# Antibody mutations at the interface with HigA

The target was a bacterial HigA family addiction module antidote protein.

Target sequence: MTHHKLPPIYPGEILKEEFLDPMGITPYRLAKDIGVPQIHISQILHGKRSITPITAIRLGLYFGNSPQFWMNLQTDYELEILEDKAEQEGKKASIKVTRPDGNVVTFGGNMPRGEETEPMASGVG

Starting antibody, with heavy chain (HC) and light chain (LC) each numbered sequentially: VH: EVQLVESGGGLVQPGGSLRLSCAASGFTFSQYFMHWVRKAPGKGLEWVARIFPKSGTTRYADSVKGRFTISADTSKNTAYLQMNSLRAEDTAVYYCSRAMFGTIFGLDYWGQGTLVTVSS VL: DIQMTQSPSSLSASVGDRVTITCRASQDIYDFLAWYQEKPGKAPKLLIYSATSLQSGVPSRFSGSRSGTDFTLTISSLQPEDFATYYCQQQIGGTSTFGQGTKVEIK

Co-folded model of the target and the binder:
């Protein structure tokens, strides 16, 4: 059978393992060079602070990659955390949305079970 | 005018050793990742190893761990690949290449390659 | 190692065609994906890095996209010089891997 799911990798781990450690850049030096408080960098590296758009801009300027790279890391992490919650907690953590045609769709859970689904959908004609 | 020039390829018997060199110019050598990538006859590209010369940090493909060693001499702007316990499957053209900061960047400059043939 | 499954292994196309090549990663590699063009007897050329970023000097007909662990290289209007083998590469974690390659041939 397939493997257990590993925890999502937070953006600070990517920053540390793929940028800082390979280049020998300390968190102190990073904070100084990009002009942010060291506590902010420490919090990002430990998963306690999100990478915000302004921080993504500063990191992108420093490393020469796009701010969008850093924002994508953060967005992917946050969505993956929600997906994992829904898989672990099932219906309790699922997000249900009714589409304009009356169909109910679910993020991160089982297929809709019809619990709150009404057979009132307009249907295609 | 970034240039990467590989050398040291040749014919070697199985179990033998070779040392490849990659002479670099046109950029601040210690501040760029240096990579080795190989292409065996009839096969695709295979990443081999990388080093960040300033920190000395290295990484290796599983297929070469324990047999190959990447190193760099910043005073000579040269990266090296020491290949030991060579096998027939190590036969390939070996390229050196570089990447900018962080592992997100691709291999933007490549040498012309040096051929290593492992044959009895 | 993270496996990169590239498809198709080959394709035939005409000048002016839109060509799409796909790589799938065996696990999440975020945007740590690059695309290369290789022609016989020459070193590979970087086209796309960070999944979607166009390398300097590469024509704008080349573009990259990502959807989860699926990555796509698109050539919007194939030119005669684009007949080559294309590779994707991931570079996250302790190792790096290339896809098996896609040979683009003239029809």
């Amino acid at each position: 059978m397939t493997h257990h799911k590993l925890p999502p990798i937070y953006p600070g781990e990517i920053l540390k393992e793929e940028f800082l450690d390979p280049m020998g850049i300390t968190p102190y030096r990073l904070a100084k060079d990009i002009g942010v408080p060291q506590i902010h960098i420490s919090q990002i590296l430990h998963g306690k602070r999100s990478i915000t758009p302004i921080t993504a801009i500063r990191l992108g300027l420093y490393f020469g990659n796009s701010p969008q790279f850093w924002m994508n890391l953060q967005t992917d992490y946050e969505l993956e955390i929600l997906e994992d919650k829904a898989e672990q907690e099932g219906k309790k953590a699922s997000i249900k949305v009714t589409r304009p045609d009356g169909n109910v769709v679910t993020f991160g859970g089982n297929m809709p079970r019809g619990e709150e689904t009404e057979p009132m959908a307009s249907g295609v004609g | 005018e970034v240039q990467l020039v590989e050398s040291g390829g040749g014919l070697v018997q199985p179990g033998g050793s070779l040392r490849l060199s990659c002479a670099a110019s046109g950029f601040t050598f210690s501040q760029y990742f240096m990579h080795w990538v190989r292409k065996a006859p009839g096969k695709g590209l295979e990443w081999v190893a990388r080093i960040f010369p300033k920190s000395g940090t290295t990484r290796y493909a599983d297929s070469v761990k324990g047999r190959f060693t990447i190193s760099a001499d910043t005073s000579k702007n040269t990266a090296y690949l020491q290949m030991n316990s060579l096998r027939a499957e190590d036969t390939a053209v070996y390229y050196c290449s570089r990447a900018m900061f962080g592992t997100i960047f691709g291999l933007d400059y490549w040498g012309q390659g040096t051929l290593v043939t492992v044959s009895s | 190692d993270i496996q990169m499954t590239q498809s198709p292994s080959s394709l035939s196309a005409s000048v002016g065609d839109r060509v799409t090549i796909t790589c799938r990663a065996s696990q999440d590699i975020y945007d740590f994906l690059a695309w290369y063009q290789e022609k016989p007897g020459k070193a590979p050329k970087l086209l796309i890095y960070s999944a979607t970023s166009l390398q300097s000097g590469v024509p704008s007909r080349f573009s990259g996209s990502r959807s989860g662990t699926d990555f796509t290289l698109t050539i919007s209007s194939l030119q005669p010089e684009d007949f080559a083998t294309y590779y994707c590469q991931q570079q996250i974690g302790g190792t790096s891997t290339f896809g098996q390659g896609t040979k683009v041939e003239i029809k």

All structures and effects on binding described here came from computation, and none was measured in an experiment.

## The light-chain loops and their heavy-chain neighbors

The first design combined LC Y30G and LC F32L. LC Y30 had hydrogen-bonded to the backbone of target I9 and rested against I9, I14 and L73, while LC F32 had lain against target I14, E18, F19 and F69. Predicted affinity decreased sharply, and the antibody could not be placed reliably. Removing both rings probably left this largely hydrophobic patch poorly covered.

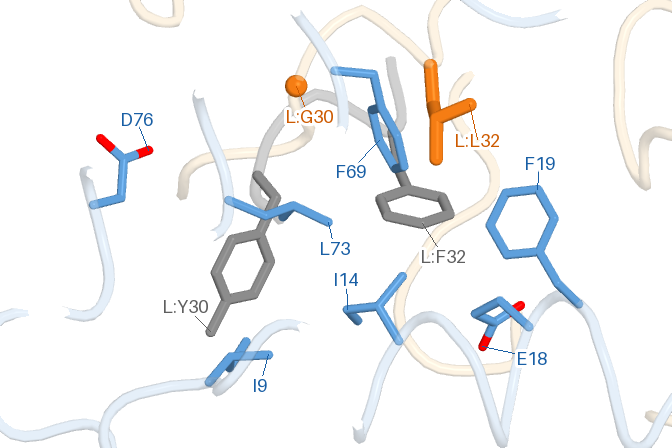
LC Y30G and F32L near target I9, I14, F19, F69 and L73, with old side chains gray, new ones orange and target residues blue. The close-ups each come from a single predicted structure, whose polar contacts are dashed; the discussion ignores those that don't recur across predictions.

Next came HC G102P with LC G93I. HC G102 had only grazed target E18, F19 and M23, and the backbone of LC G93 had hydrogen-bonded to target E18. Predicted affinity increased, making this the parent sequence for further mutations. LC I93 lay along target I9, E13, I14, E17 and E18, while HC P102 just brushed F19. The antibody shifted, forming salt bridges from HC R50 to target E18 and HC R59 to target E17. Isoleucine plausibly buried more surface, and proline may have stiffened its loop, but their contributions were not separated.

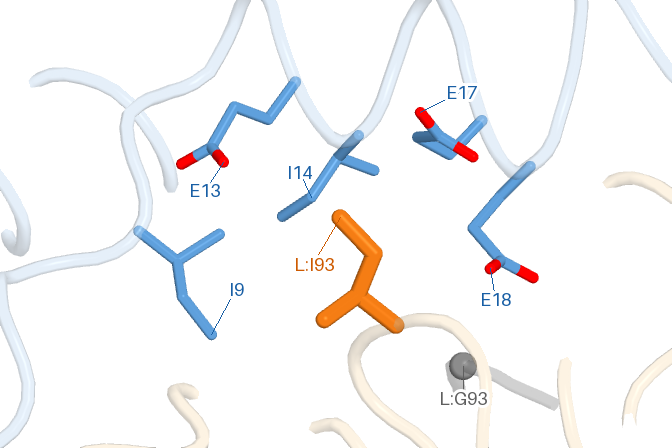
LC G93I beside target I9, E13, I14, E17 and E18.

HC F33Y added a hydroxyl to a ring touching target P22, and LC I93V shortened the isoleucine lying along target I9, I14 and their acidic neighbors. The pair caused a large decrease in predicted affinity. No dependable binding geometry emerged, so the contacts could not explain why such small changes mattered.

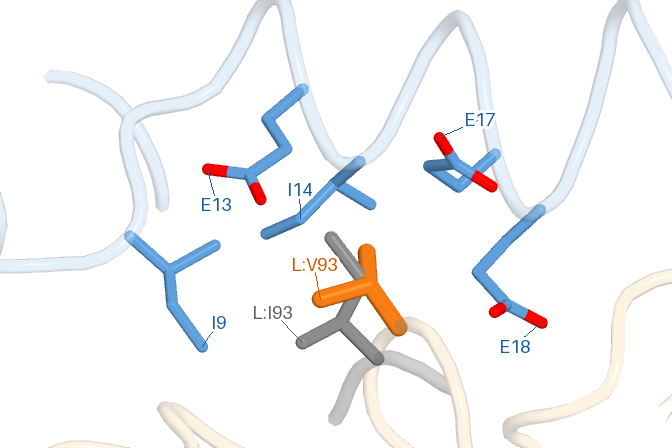
LC I93V with target I9, E13, I14, E17 and E18.

LC F32Y altered the ring against target I14, F69 and L73, while LC I93Q replaced the isoleucine beside target I14 and E18. Again predicted affinity decreased steeply, with the complex left uncertain. Both mutations brought polar groups to nonpolar contacts, where shedding water may have been costly.

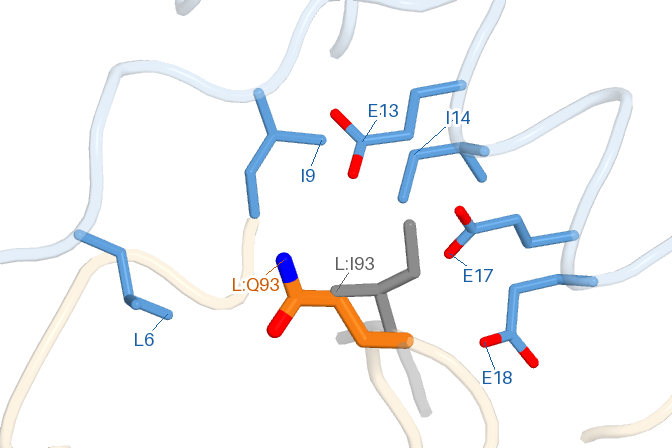
LC I93Q among target L6, I9, E13, I14, E17 and E18.

## CDR-H2 and target P22

HC F52Y was paired with HC T57W. HC F52 had rested on target P22 and M23, whereas HC T57 had scarcely reached D21 and P22. The result was an increase in predicted affinity, and both mutations entered the parent sequence. HC Y52 kept the old contacts, and HC W57 settled against target D21 and P22. Aromatic rings stack well on proline, so the broad indole was a plausible contributor, although it was not tested alone.

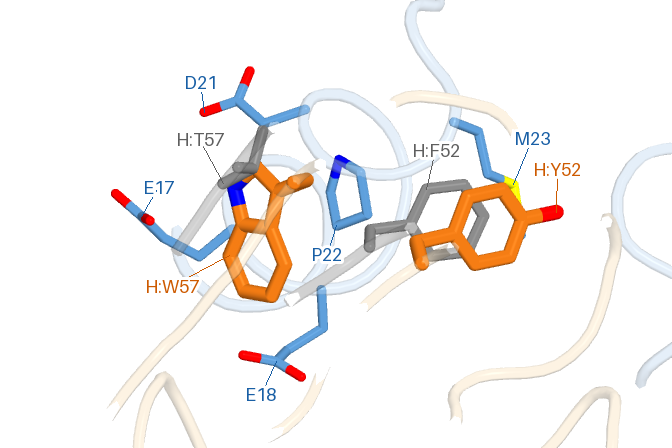
HC F52Y and T57W around target D21, P22 and M23.

## The acidic side of the site

LC D28E and LC D31R changed two aspartates that faced like charges, target E80 and D76 respectively. Predicted affinity increased, so this design became the parent sequence. LC R31 formed a salt bridge with target D76 and leaned on N72, while LC E28 still touched E80. The antibody shifted, and HC W57 lost contact with target D21. Turning repulsion into attraction at LC position 31 was the likeliest explanation.

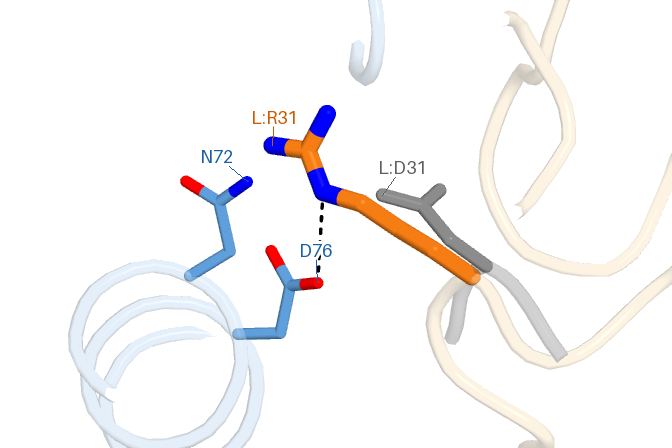
LC D31R next to target N72 and D76.

## The third CDRs and surrounding loops

HC F33R put a charge in place of the ring on target P22, and LC I93Y enlarged the side chain lying along target I9, I14 and E18. A large decrease in predicted affinity followed, with no trustworthy model of the complex. Arginine may have suited the proline poorly, or tyrosine may have crowded the target helix.

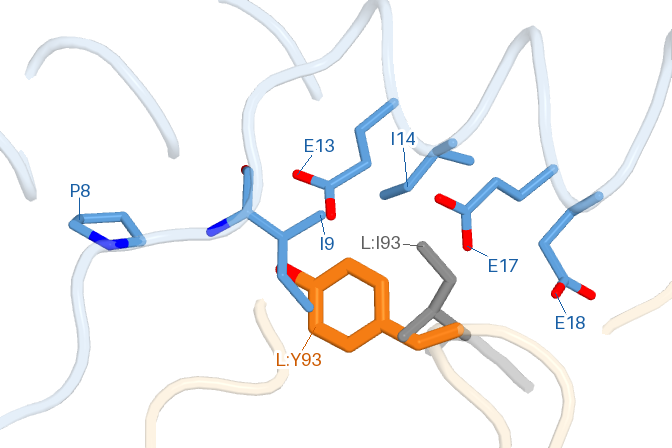
LC I93Y laid onto the parent's pose, near target I9, E13, I14, E17 and E18.

Another design carried HC F105W and LC Q27N. HC F105 had contacted target F69, and LC Q27 had lightly brushed target L6 and I9. Predicted affinity decreased greatly. HC W105 kept F69 and reached target M120, and LC N27 touched L6. However, the antibody moved, and LC Y30 lost its hydrogen bond to target I9. The new contacts apparently did not repay that rearrangement.

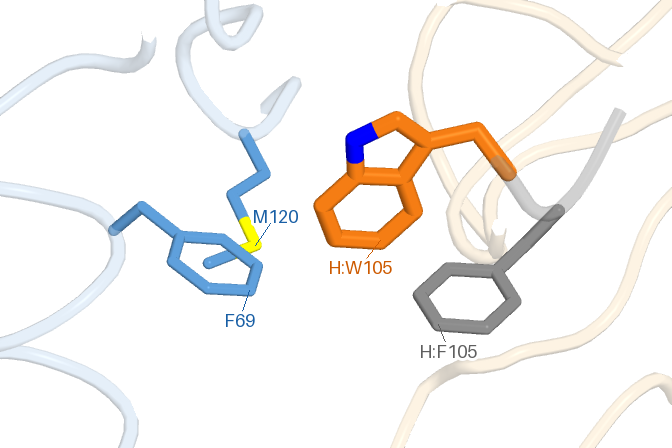
HC F105W with target F69 and M120, the parent laid onto the new pose.

HC Y52G removed the ring on target M23, and LC I92G removed the side chain on target I9 and I14. Together they decreased predicted affinity markedly and left the antibody's position unresolved. Glycine probably sacrificed packing and loosened both loops.

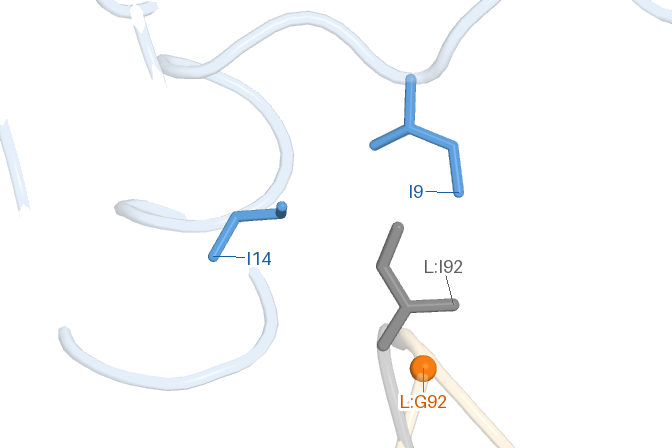
LC I92G laid onto the parent's pose, beside target I9 and I14.

LC R31D and LC I93G restored two starting residues, replacing the arginine paired with target D76 and the isoleucine along target I14 and E18. Predicted affinity decreased heavily, and no convincing complex was found. Renewed repulsion and lost packing were both plausible causes. The starting antibody had bound in the model with these same residues, suggesting that their effect depended on the intervening mutations.

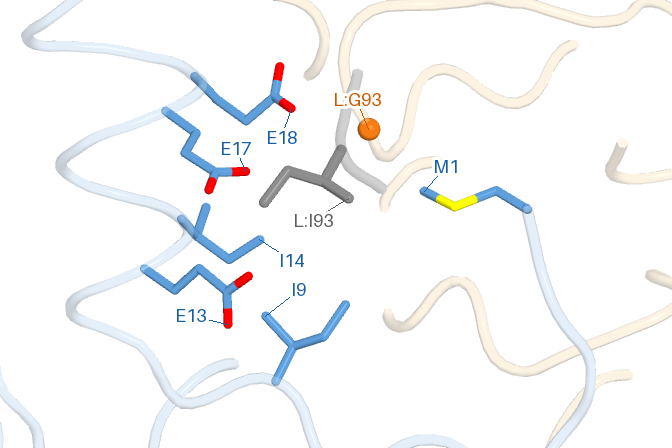
LC I93G with target I9, E13, I14, E17 and E18.

## The target surface from E18 to M23

HC Y52V and HC S55G changed the ring on target M23 and the serine hydrogen-bonded to the backbone of target P22. The decrease in predicted affinity was large. HC V52 touched P22 instead of M23, and HC G55 made no lasting contact. Gains elsewhere, including HC I104 against target F69, seemingly could not replace the ring and the hydroxyl.

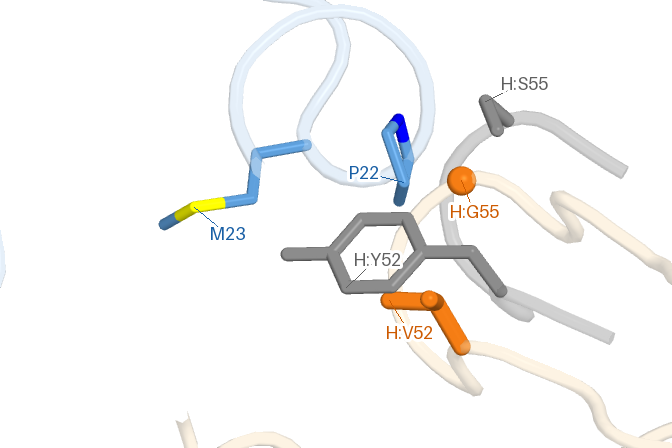
HC Y52V and S55G beside target P22 and M23.

HC S55N changed that same hydrogen-bonding serine, alongside HC I104R at a residue resting on target E18. Predicted affinity decreased substantially, and the binding mode became unclear. Although arginine can pair with glutamate, it may have fitted badly so near target F19 and F63. Asparagine may also have missed the backbone hydrogen bond.

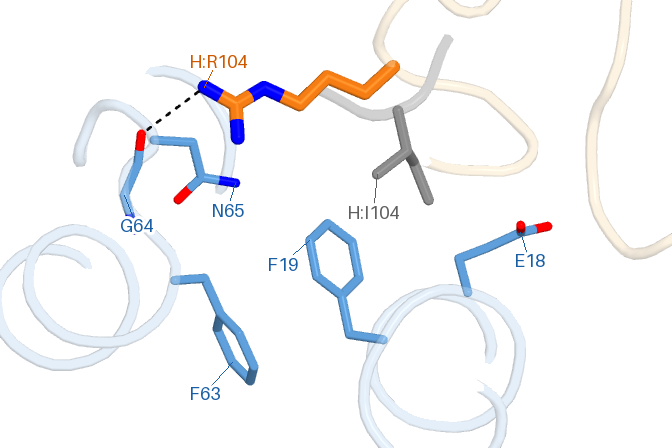
HC I104R near target E18, F19, F63, G64 and N65.

## Contacts shared between the two chains

HC W57V shrank the side chain on target P22. It came with LC Y30R, at the tyrosine that hydrogen-bonded to target I9 and now spanned I9, I14, L73, D76 and Y77. Predicted affinity decreased strongly, without a credible placement of the antibody. As in the first design, losing the tyrosine's broad coverage may have mattered, even with acidic target residues available to arginine.

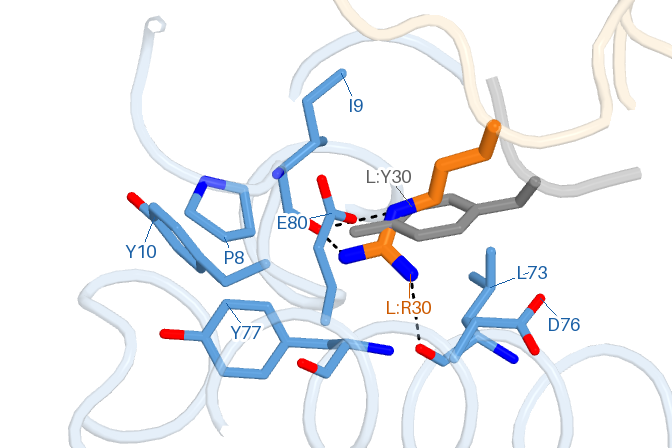
LC Y30R among target I9, L73, D76, Y77 and E80.

HC P102F replaced a proline that had come to rest on target G64 and N65, while LC R31I replaced the arginine contacting target N72 and D76. This brought a major decrease in predicted affinity. HC F102 reached target F19 and F63, but LC I31 had no stable partner, and LC I93 lost target E18. The added aromatic contacts probably could not offset the missing salt bridge and the loss of proline's rigidity.

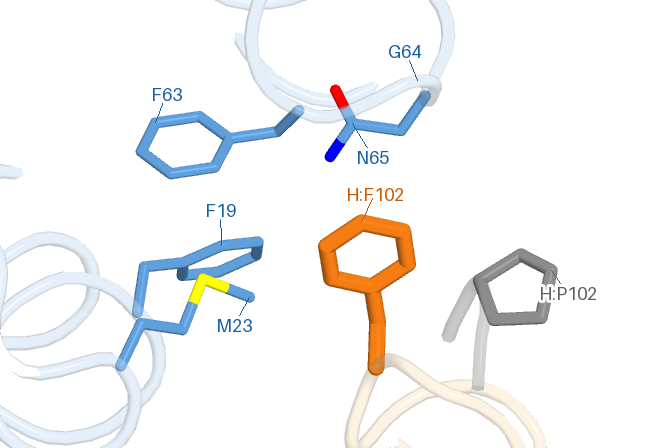
HC P102F near target F19, F63, G64 and N65, the parent laid onto the new pose.

HC F101W enlarged a ring that only skimmed target F63, and LC F32V removed the ring against target I14, F69 and L73. Predicted affinity decreased, though less severely than in the preceding design. HC W101 engaged target M23 and F63, whereas LC V32 made no consistent contact. Valine was probably too short for this patch, which may have masked any benefit from tryptophan.

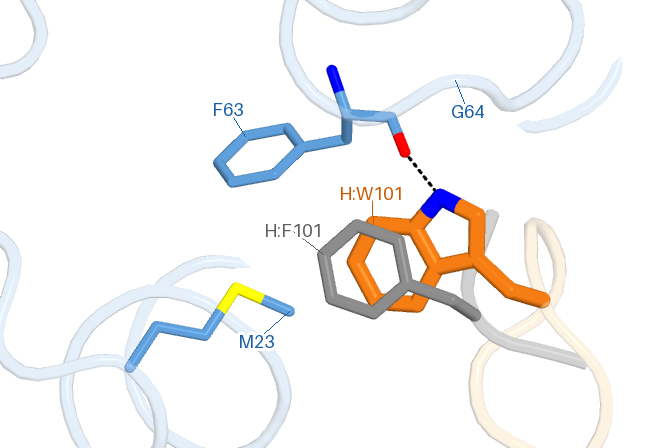
HC F101W with target M23, F63 and G64.

HC W57T restored threonine in place of the indole on target P22, and LC I93V again trimmed the isoleucine along target I14 and E18. A steep decrease in predicted affinity resulted, and the complex could not be modelled reliably. HC T57 had been tolerated earlier, while both designs with LC V93 had fared badly. This cast suspicion on valine without isolating it.

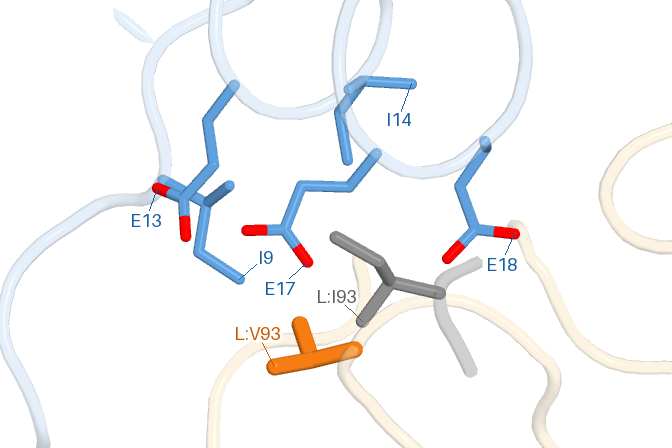
LC I93V against target I9, E13, I14, E17 and E18.

HC F101K placed lysine where a ring had skimmed target F63, and LC E28D shortened the acid touching target E80. Predicted affinity decreased by a wide margin, with no well-defined complex. Earlier parents had tolerated LC D28, so a charge near the nonpolar target F63 was the likelier problem.

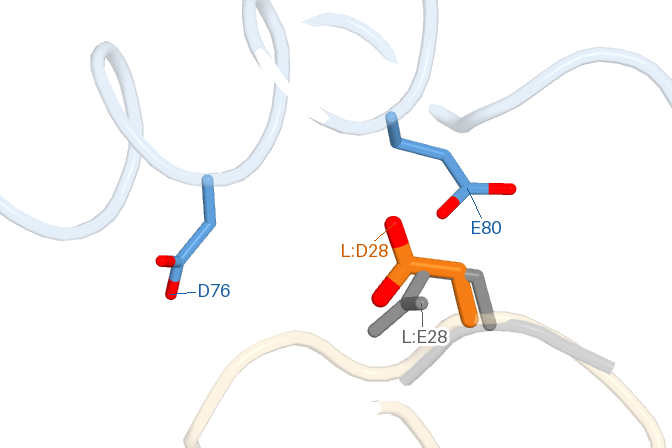
LC E28D laid onto the parent's pose, near target D76 and E80.

## The interface as a whole

The best design carried HC F52Y, T57W and G102P with LC D28E, D31R and G93I. Its predicted affinity was far above that of the starting antibody, and its interface was modelled with confidence.

Final sequence: VH: EVQLVESGGGLVQPGGSLRLSCAASGFTFSQYFMHWVRKAPGKGLEWVARIYPKSGWTRYADSVKGRFTISADTSKNTAYLQMNSLRAEDTAVYYCSRAMFPTIFGLDYWGQGTLVTVSS VL: DIQMTQSPSSLSASVGDRVTITCRASQEIYRFLAWYQEKPGKAPKLLIYSATSLQSGVPSRFSGSRSGTDFTLTISSLQPEDFATYYCQQQIIGTSTFGQGTKVEIK

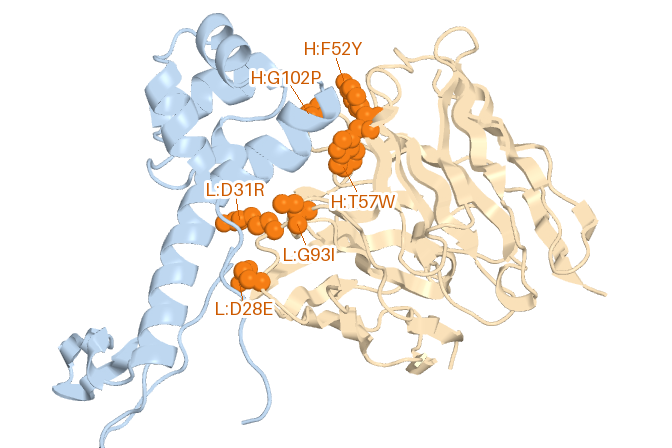
The final complex, with the target pale blue, the antibody pale orange and the side chains that differ from the start as orange spheres.

Because mutations came in pairs, the preferences of single positions remained inferences. The predictions favored broad nonpolar coverage of target I9, I14, F69 and L73, supplied by aromatic LC Y30 and F32 and aliphatic LC I92 and I93. Around target P22 and M23, they favored rings at HC positions 33, 52 and 57, with HC S55 bonding to the target backbone. In CDR-H3, they favored keeping HC P102 against target G64 and N65, and hydrophobic HC F101, I104 and F105.

The acidic target residues were predicted to suit well-placed arginines, with LC R31 and R66 at D76 and HC R50 at E18. The predictions argued against shrinking the main hydrophobic side chains, replacing them with polar or charged ones, or returning an acid to LC position 31. They also disfavored gaining a new contact at the expense of an established salt bridge or hydrogen bond.